Side-chain replacements in a nanobody designed against a ferredoxin

The starting design was a nanobody that lay with its CDR2 and CDR3 loops against a largely helical face of its target, a Sphingomonadaceae protein annotated as a ferredoxin. All structures and binding outcomes here were computed from models, not measured.

Target sequence: MAAHRQCVETATYAIGQDRSAESAKRIAILLDCAELCQVTANSMLRKSSQHALLCEACARLCENCAEACLSKDSDAVMRNCATICRDCARACRDMASMRM

Starting nanobody: QVQLQESGGGLVQAGGSLRLSCTVSGRISSTAVMGWFRQAAGKGREFVAAMIWINDWTYHTDSVKGRFTISKDSAKNTMYLQMNSLKPEDTAVYYCAHLAEFDLMFLRGNYDNWGQGTQVTVSS

Predicted starting complex, target first:
């Protein structure tokens, strides 16, 4: 119940709300974030030597996702997703800097 | 089904140390995360530290980094939080928590199972 699920659910919600080109860009970022969050979590479970690379990329993408969710028209669903994405980004940055 | 019981809280002077324990009844899966959260009077519950059970990855929130250390004893099914250099702002009820499947939202409080909490009070 996972950062991945949150991003997918938010993307599905956004599809139901608005079909503009701007919304389509937001949805694409959400789906990218969902995929990378899952890949990154799996990498941490394996103690992958590549964890820092994945965590850094995931942190940047989660930040971009949070920004995409925060428009002047954003509602509570989108703001909640942005908060979650920012929390995930902070964790990823800290995990990226941890020595193995 | 997992059940958690904290112990080790108490009153301590600033600069002192305490070690909290969290005994887990039930199976802790290879994908699990164990965490510590705290709640000061009148405030929301906040993340303190977490550990991926199988591989000993740990993460500590910035305000406790270098002072608190999360650890485990797998044979006793017990997680610990060693708290050193305690400050009055560390005063809170401390909760252990179990999340069956690790994910990047482990900083948030939607864990599957929670202990009842143990009070830590740090006097100046």
């Amino acid at each position: 119940m996972a950062a991945h699920r949150q991003c997918v659910e938010t993307a599905t919600y956004a599809i139901g709300q608005d079909r503009s080109a701007e919304s389509a860009k937001r949805i694409a970022i959400l789906l990218d974030c969902a995929e990378l969050c899952q890949v990154t979590a799996n990498s941490m479970l394996r103690k992958s030597s590549q964890h820092a690379l994945l965590c850094e990329a995931c942190a940047r993408l989660c930040e971009n996702c949070a920004e995409a969710c925060l428009s002047k028209d954003s509602d509570a669903v989108m703001r909640n997703c942005a908060t979650i994405c920012r929390d995930c980004a902070r964790a990823c940055r800290d995990m990226a800097s941890m020595r193995m | 089904q997992v059940q958690l019981q904290e112990s080790g809280g108490g009153l301590v002077q600033a600069g002192g140390s305490l070690r909290l324990s969290c005994t887990v009844s039930g199976r802790i899966s290879s994908t699990a995360v164990m965490g510590w959260f705290r709640q000061a009077a009148g405030k929301g519950r906040e993340f303190v530290a977490a550990m991926i059970w199988i591989n000993d990855w740990t993460y500590h929130t910035d305000s406790v980094k270098g002072r608190f250390t999360i650890s485990k004893d797998s044979a006793k099914n017990t997680m610990y939080l060693q708290m050193n250099s305690l400050k009055p702002e560390d005063t809170a009820v401390y909760y252990c928590a179990h999340l069956a499947e690790f994910d990047l939202m482990f900083l948030r409080g939607n864990y599957d199972n929670w202990g009842q909490g143990t009070q830590v009070t740090v006097s100046s």

Residues are numbered sequentially along each chain, without an antibody numbering scheme. In CDR2, the nanobody's Ile52, Asn55 and Trp57 gathered around target Met44, while Tyr59 reached target Asp94. In CDR3, Phe102, Leu104 and Phe106 covered a mostly nonpolar patch including target Cys37, Ala41, Leu45 and Met95, and Arg108 formed a salt bridge with target Asp87. Each mutant was made from the best design so far, called the current lead, and compared with it.

The first replacement was D103F, in CDR3, where the aspartate rested against target Ala2. In the model, it appeared to leave the nanobody far worse at binding. No reliable pose emerged, so the cause was uncertain, though a large nonpolar ring may have disturbed the loop.

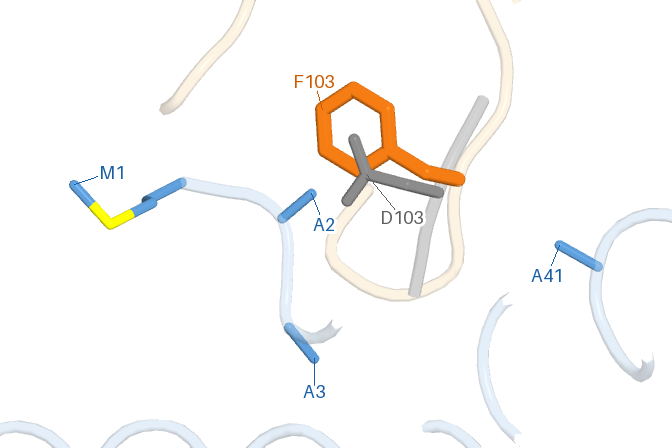
D103F beside target Met1, Ala2, Ala3 and Ala41, with the old side chain gray, the new one orange and target residues blue. These views use one predicted model apiece and draw its polar contacts as dashes; some don't hold up in repeat predictions, and the text doesn't count them.

Y59F removed the hydroxyl from a CDR2 tyrosine that hydrogen-bonded to target Asp94. Predicted affinity climbed, and this mutant became the current lead. The pose shifted, placing Phe59 against target Met44 and Met98 and bringing the nanobody's framework Phe47 onto Met98 too. Flexible methionines pack well around aromatic rings, which probably outweighed the lost hydrogen bond.

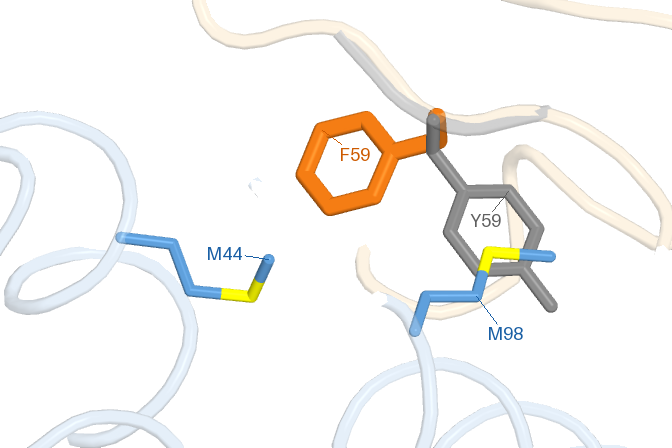
Y59F with target Met44 and Met98, the old binder overlaid on the new pose.

F102R/L104K put positive charges into CDR3. Phe102 had touched target Ala41, Met44 and Leu45, and Leu104 had touched target Cys37, Thr40, Ala41, Cys88 and Met95. Predicted recognition was much poorer than in the current lead, and the model could not place the nanobody with confidence. Burying charge on a nonpolar surface is costly, and either replacement could have been responsible.

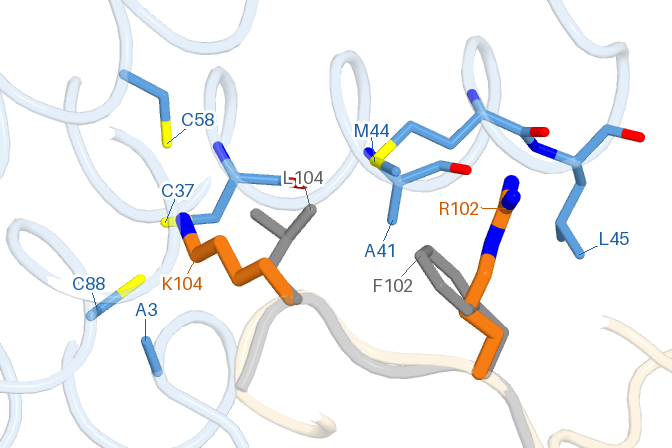
F102R/L104K near target Cys37, Ala41, Met44, Leu45 and Cys88, overlaid on the earlier pose.

I52K/W57F altered CDR2, where Ile52 grazed target Met44 and Leu45, and Trp57 lay against target Met44, Lys47, His51 and Met100. The modelled interaction was severely undermined. Both new side chains touched target Leu45, but Phe57 kept only Lys47 of the tryptophan's partners, and the nanobody's Asn55 lost its hydrogen bonds to the target backbone. The pair seemed to have loosened the loop's grip around Met44.

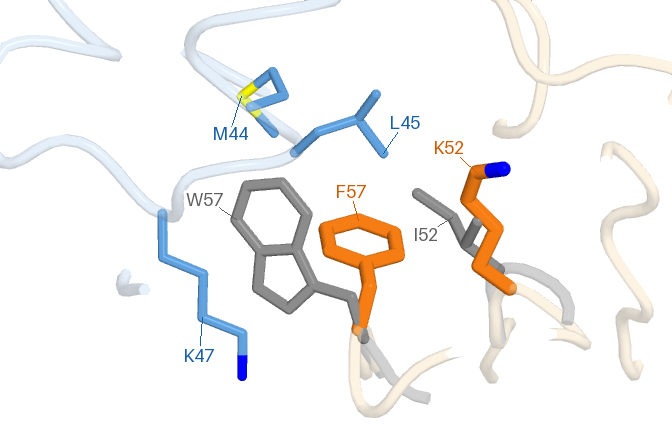
I52K/W57F with target Met44, Leu45 and Lys47, the old binder overlaid on the new pose.

F59S/F106I removed aromatic rings from both loops: Phe59 had contacted target Met44 and Met98, and Phe106 target Met95. Predicted binding was impaired. In a shifted pose, Ser59 hydrogen-bonded to target Asp94, while Ile106 found no lasting partner. That bond and a new salt bridge from framework Lys65 to Asp94 apparently could not make up for the lost methionine packing.

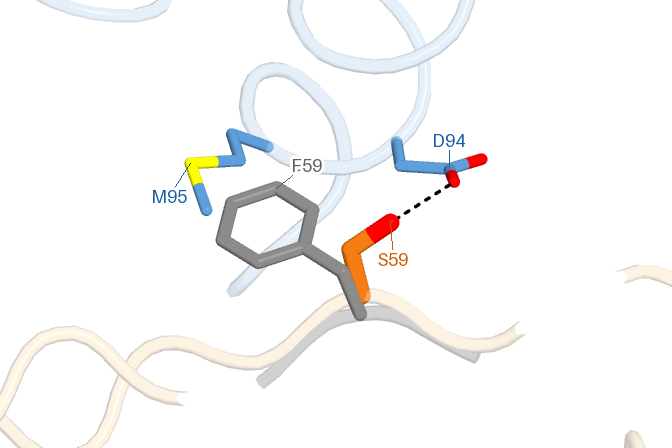
F59S with target Asp94 and Met95, the old binder overlaid on the new pose.

F102Y/L107I made conservative replacements in CDR3, at the ring on target Ala41, Met44 and Leu45 and the leucine on target Asp94, Met95 and Met98. The model suggested a worse binder. Tyr102 no longer reached Met44, whereas Ile107 kept the leucine's partners and added target Ala91. The hydroxyl may have suited its nonpolar surroundings poorly, but these small contact changes did not settle the cause.

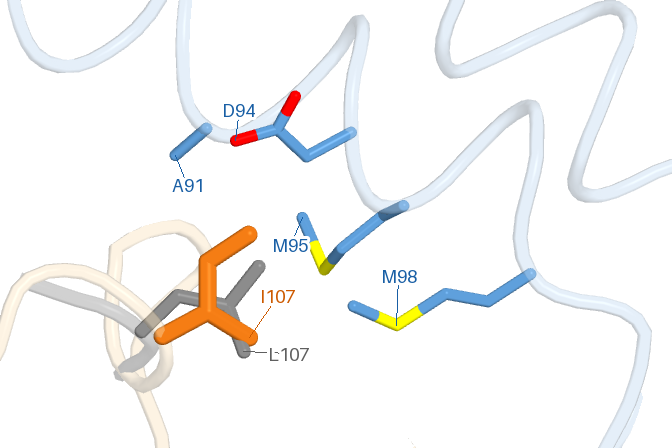
L107I with target Ala91, Asp94, Met95 and Met98.

F59E exchanged the ring on target Met44 and Met98 for a carboxylate. Predicted affinity fell sharply, and no dependable pose was found. Glutamate probably sacrificed the methionine packing while bringing a negative charge near target Asp94.

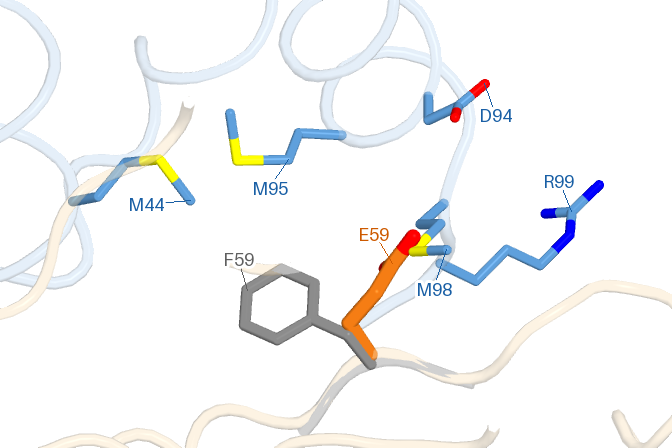
F59E near target Met44, Asp94, Met95 and Met98, overlaid on the earlier pose.

I52P/F106L replaced the isoleucine that brushed target Met44 and Leu45 and the phenylalanine on target Met95. Modelled recognition was far poorer than in the current lead, with no trustworthy placement. Proline may have distorted the CDR2 backbone, or leucine may have covered Met95 less well.

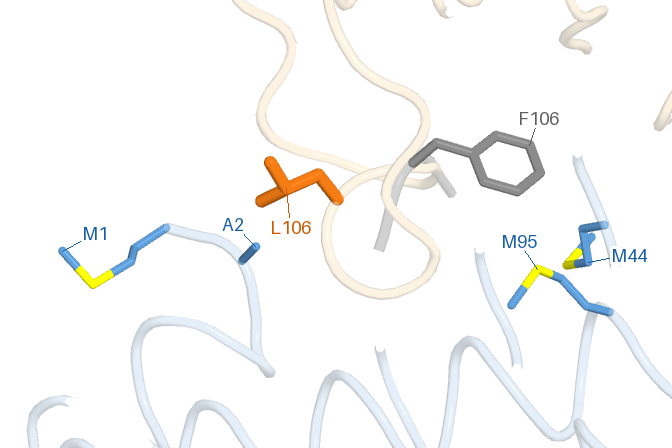
F106L near target Met1, Ala2, Met44 and Met95, overlaid on the earlier pose.

W57Q changed only the tryptophan spanning target Met44, Lys47, His51 and Met100. The predicted interaction was weakened. Gln57 retained just Met100, and the nanobody's Asn55 lost its hydrogen bond to the Met44 backbone. The broad indole ring seemed both to cover the target and to steady its neighbor.

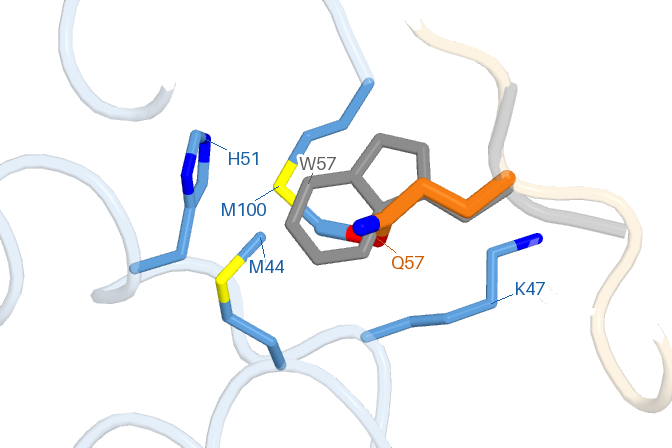
W57Q with target Met44, Lys47, His51 and Met100.

F102V/R108Y shrank the side chain on target Ala41, Met44 and Leu45, and replaced an arginine that paired with target Asp87, touched Ala91 and sat near the like-charged Arg90. Predicted binding improved, and both replacements entered the current lead. Val102 kept the ring's partners. Tyr108 lay against target Arg90 and Ala91, hydrogen-bonding to Asp94 and the Ala91 backbone. Relief of charge repulsion may have helped, although neither replacement was tested alone.

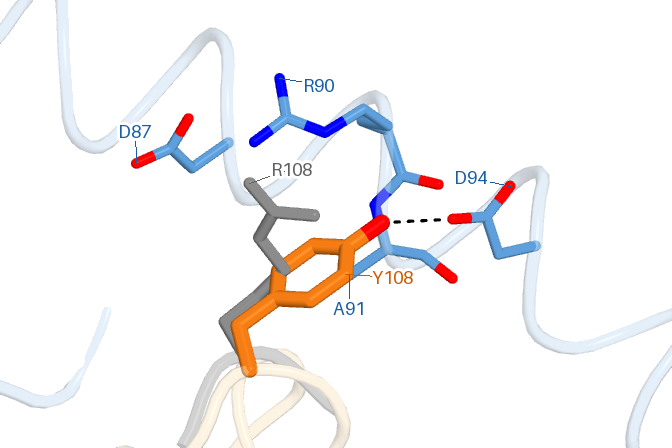
R108Y with target Asp87, Arg90, Ala91 and Asp94.

D103M/Y108E replaced that tyrosine along with Asp103, which now touched target Ala2 and hydrogen-bonded to the Ala3 backbone. In the model, the nanobody became far worse at binding. The pose moved, Met103 settled on target Thr40, Ala41, Cys88 and Met95, and Glu108 made no stable contact. Methionine seemed to intrude on the patch used by the nanobody's Leu104, while target Asp87 and Asp94 may have repelled the glutamate.

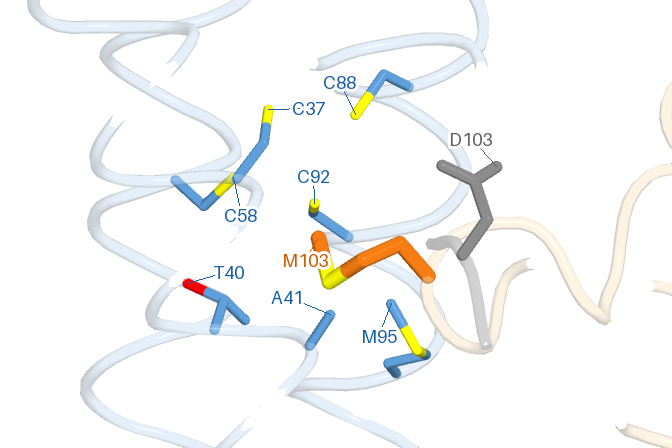
D103M with target Cys37, Thr40, Ala41, Cys88 and Met95.

F59W enlarged the ring that by now contacted target Met44, Met95, Met98 and Arg99. Predicted affinity was essentially preserved, and the current lead kept Phe59. Trp59 touched the same residues and added a hydrogen bond to the Met95 backbone. The site evidently had room for a larger ring but gained little from it.

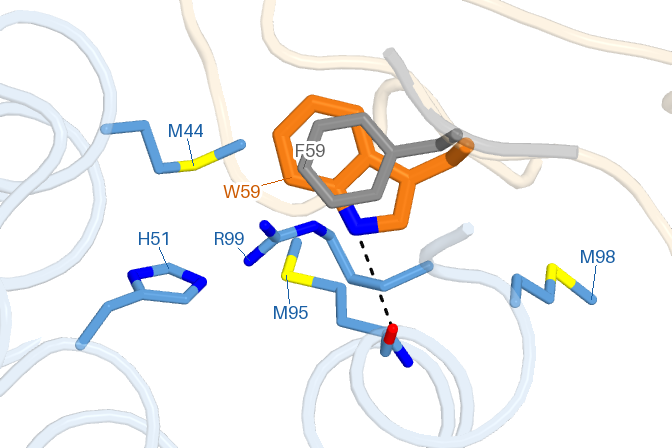
F59W with target Met44, Met95, Met98 and Arg99.

D103L/Y108E again replaced the aspartate at target Ala2 and Ala3 and the tyrosine at target Arg90, Ala91 and Asp94. Predicted recognition was much poorer than in the current lead. The pose shifted, with Leu103 on target Cys37, Thr40, Ala41, Cys88 and Met95, and Glu108 unengaged. The glutamate shared the suspicion, but the earlier D103F result suggested that a hydrophobic residue at 103 could be harmful by itself.

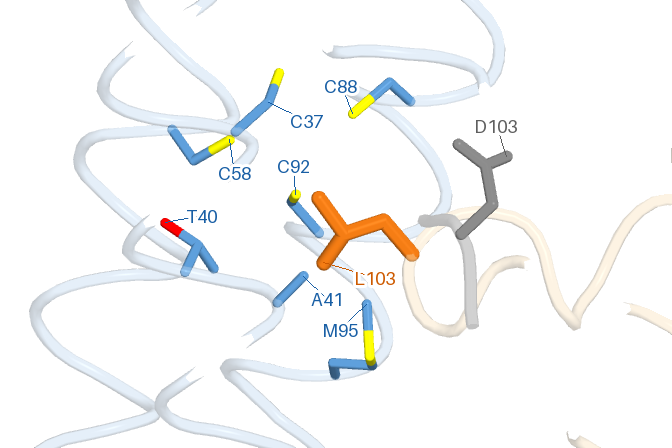
D103L with target Cys37, Thr40, Ala41, Cys88 and Met95, the old binder overlaid on the new pose.

L104T/Y108L shortened the leucine on target Cys37, Thr40, Ala41 and Cys88, and removed the tyrosine's hydrogen bonds to target Ala91 and Asp94. The modelled interaction was reinforced, making this mutant the current lead. Thr104 touched target Cys37, Thr40 and Cys92, Leu108 rested on target Asp87 and Ala91, and the nanobody's Met105 gained target Ala3 and Ile84. Smaller side chains may have let CDR3 seat better, though the credit could not be divided between them.

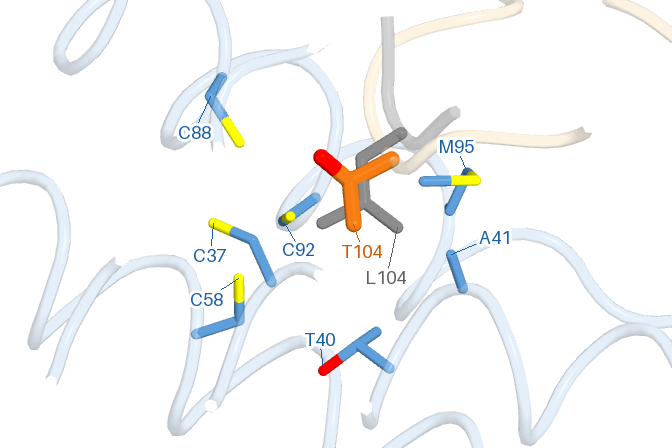
L104T with target Cys37, Thr40, Ala41, Cys88 and Cys92.

I52N put an amide in place of the isoleucine against target Met44. Predicted binding was greatly impaired. Asn52 only skimmed target Leu45, and the hydrogen bond to the Met44 backbone passed from the nanobody's Asn55 to Trp57, which lost target His51. Together with the lysine and proline mutants, this suggested that Ile52 supported CDR2 more than its modest contact implied.

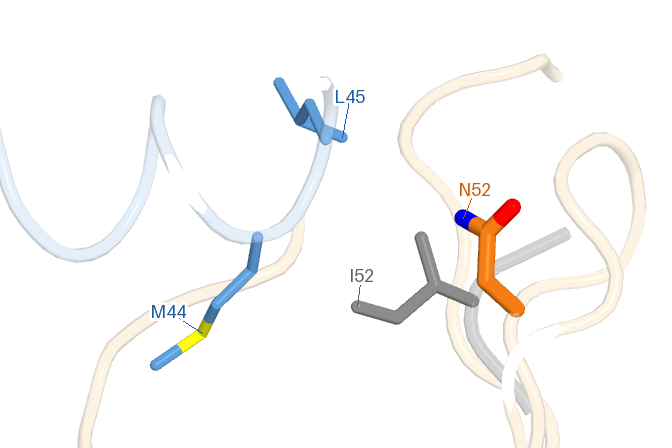
I52N with target Met44 and Leu45.

T104Y enlarged the threonine on target Cys37, Thr40 and Cys92. The model indicated a worse binder. Tyr104 reached widely, to target residues including Met44, Cys55, Cys58 and Met95, but the nanobody's Met105 lost target Ala3 and Ile84. The bulky ring probably gained its contacts by displacing part of the loop.

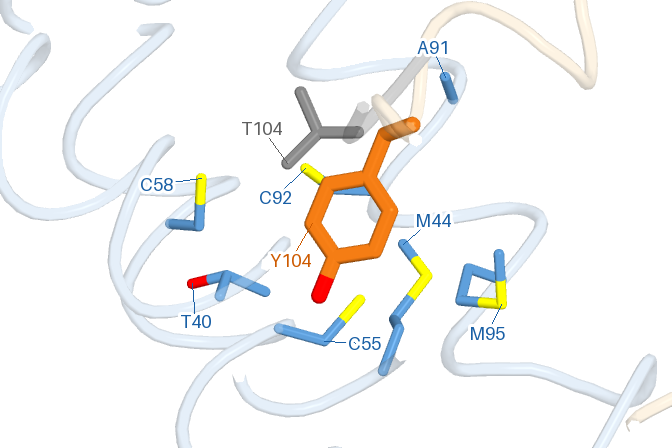
T104Y with target Thr40, Met44, Cys55, Cys58, Cys92 and Met95.

The best design overall was therefore the lead from L104T/Y108L, carrying Y59F/F102V/L104T/R108L relative to the start. It had a confidently modelled interface and was predicted to bind far better than the starting nanobody.

Final nanobody: QVQLQESGGGLVQAGGSLRLSCTVSGRISSTAVMGWFRQAAGKGREFVAAMIWINDWTFHTDSVKGRFTISKDSAKNTMYLQMNSLKPEDTAVYYCAHLAEVDTMFLLGNYDNWGQGTQVTVSS

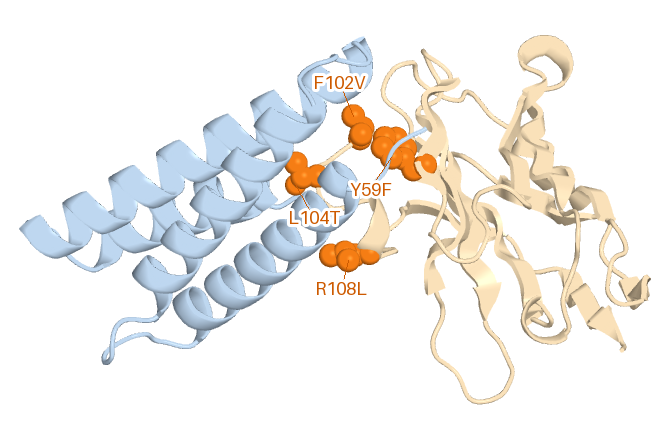
The final complex, with the target pale blue, the nanobody pale orange and side chains that differ from the start as orange spheres.

The predictions favored a binder that covered the target's Met44, Met95 and Met98 with nonpolar side chains. In CDR2, that meant isoleucine at 52, tryptophan at 57, and phenylalanine or tryptophan at 59, with Asn55 bonding to the target backbone at Met44 and Leu45. In CDR3, they favored compact, uncharged residues at 102 and 104, aspartate at 103, Met105 beside target Ile84, phenylalanine at 106, and a neutral residue such as leucine at 108, although much of this evidence came from paired replacements. They disfavored charge on the nonpolar patch, acidic residues at 59 or 108 near the target's aspartates, hydrophobic residues at 103 and a bulky ring at 104. Extra contacts or hydrogen bonds did not by themselves improve predicted binding.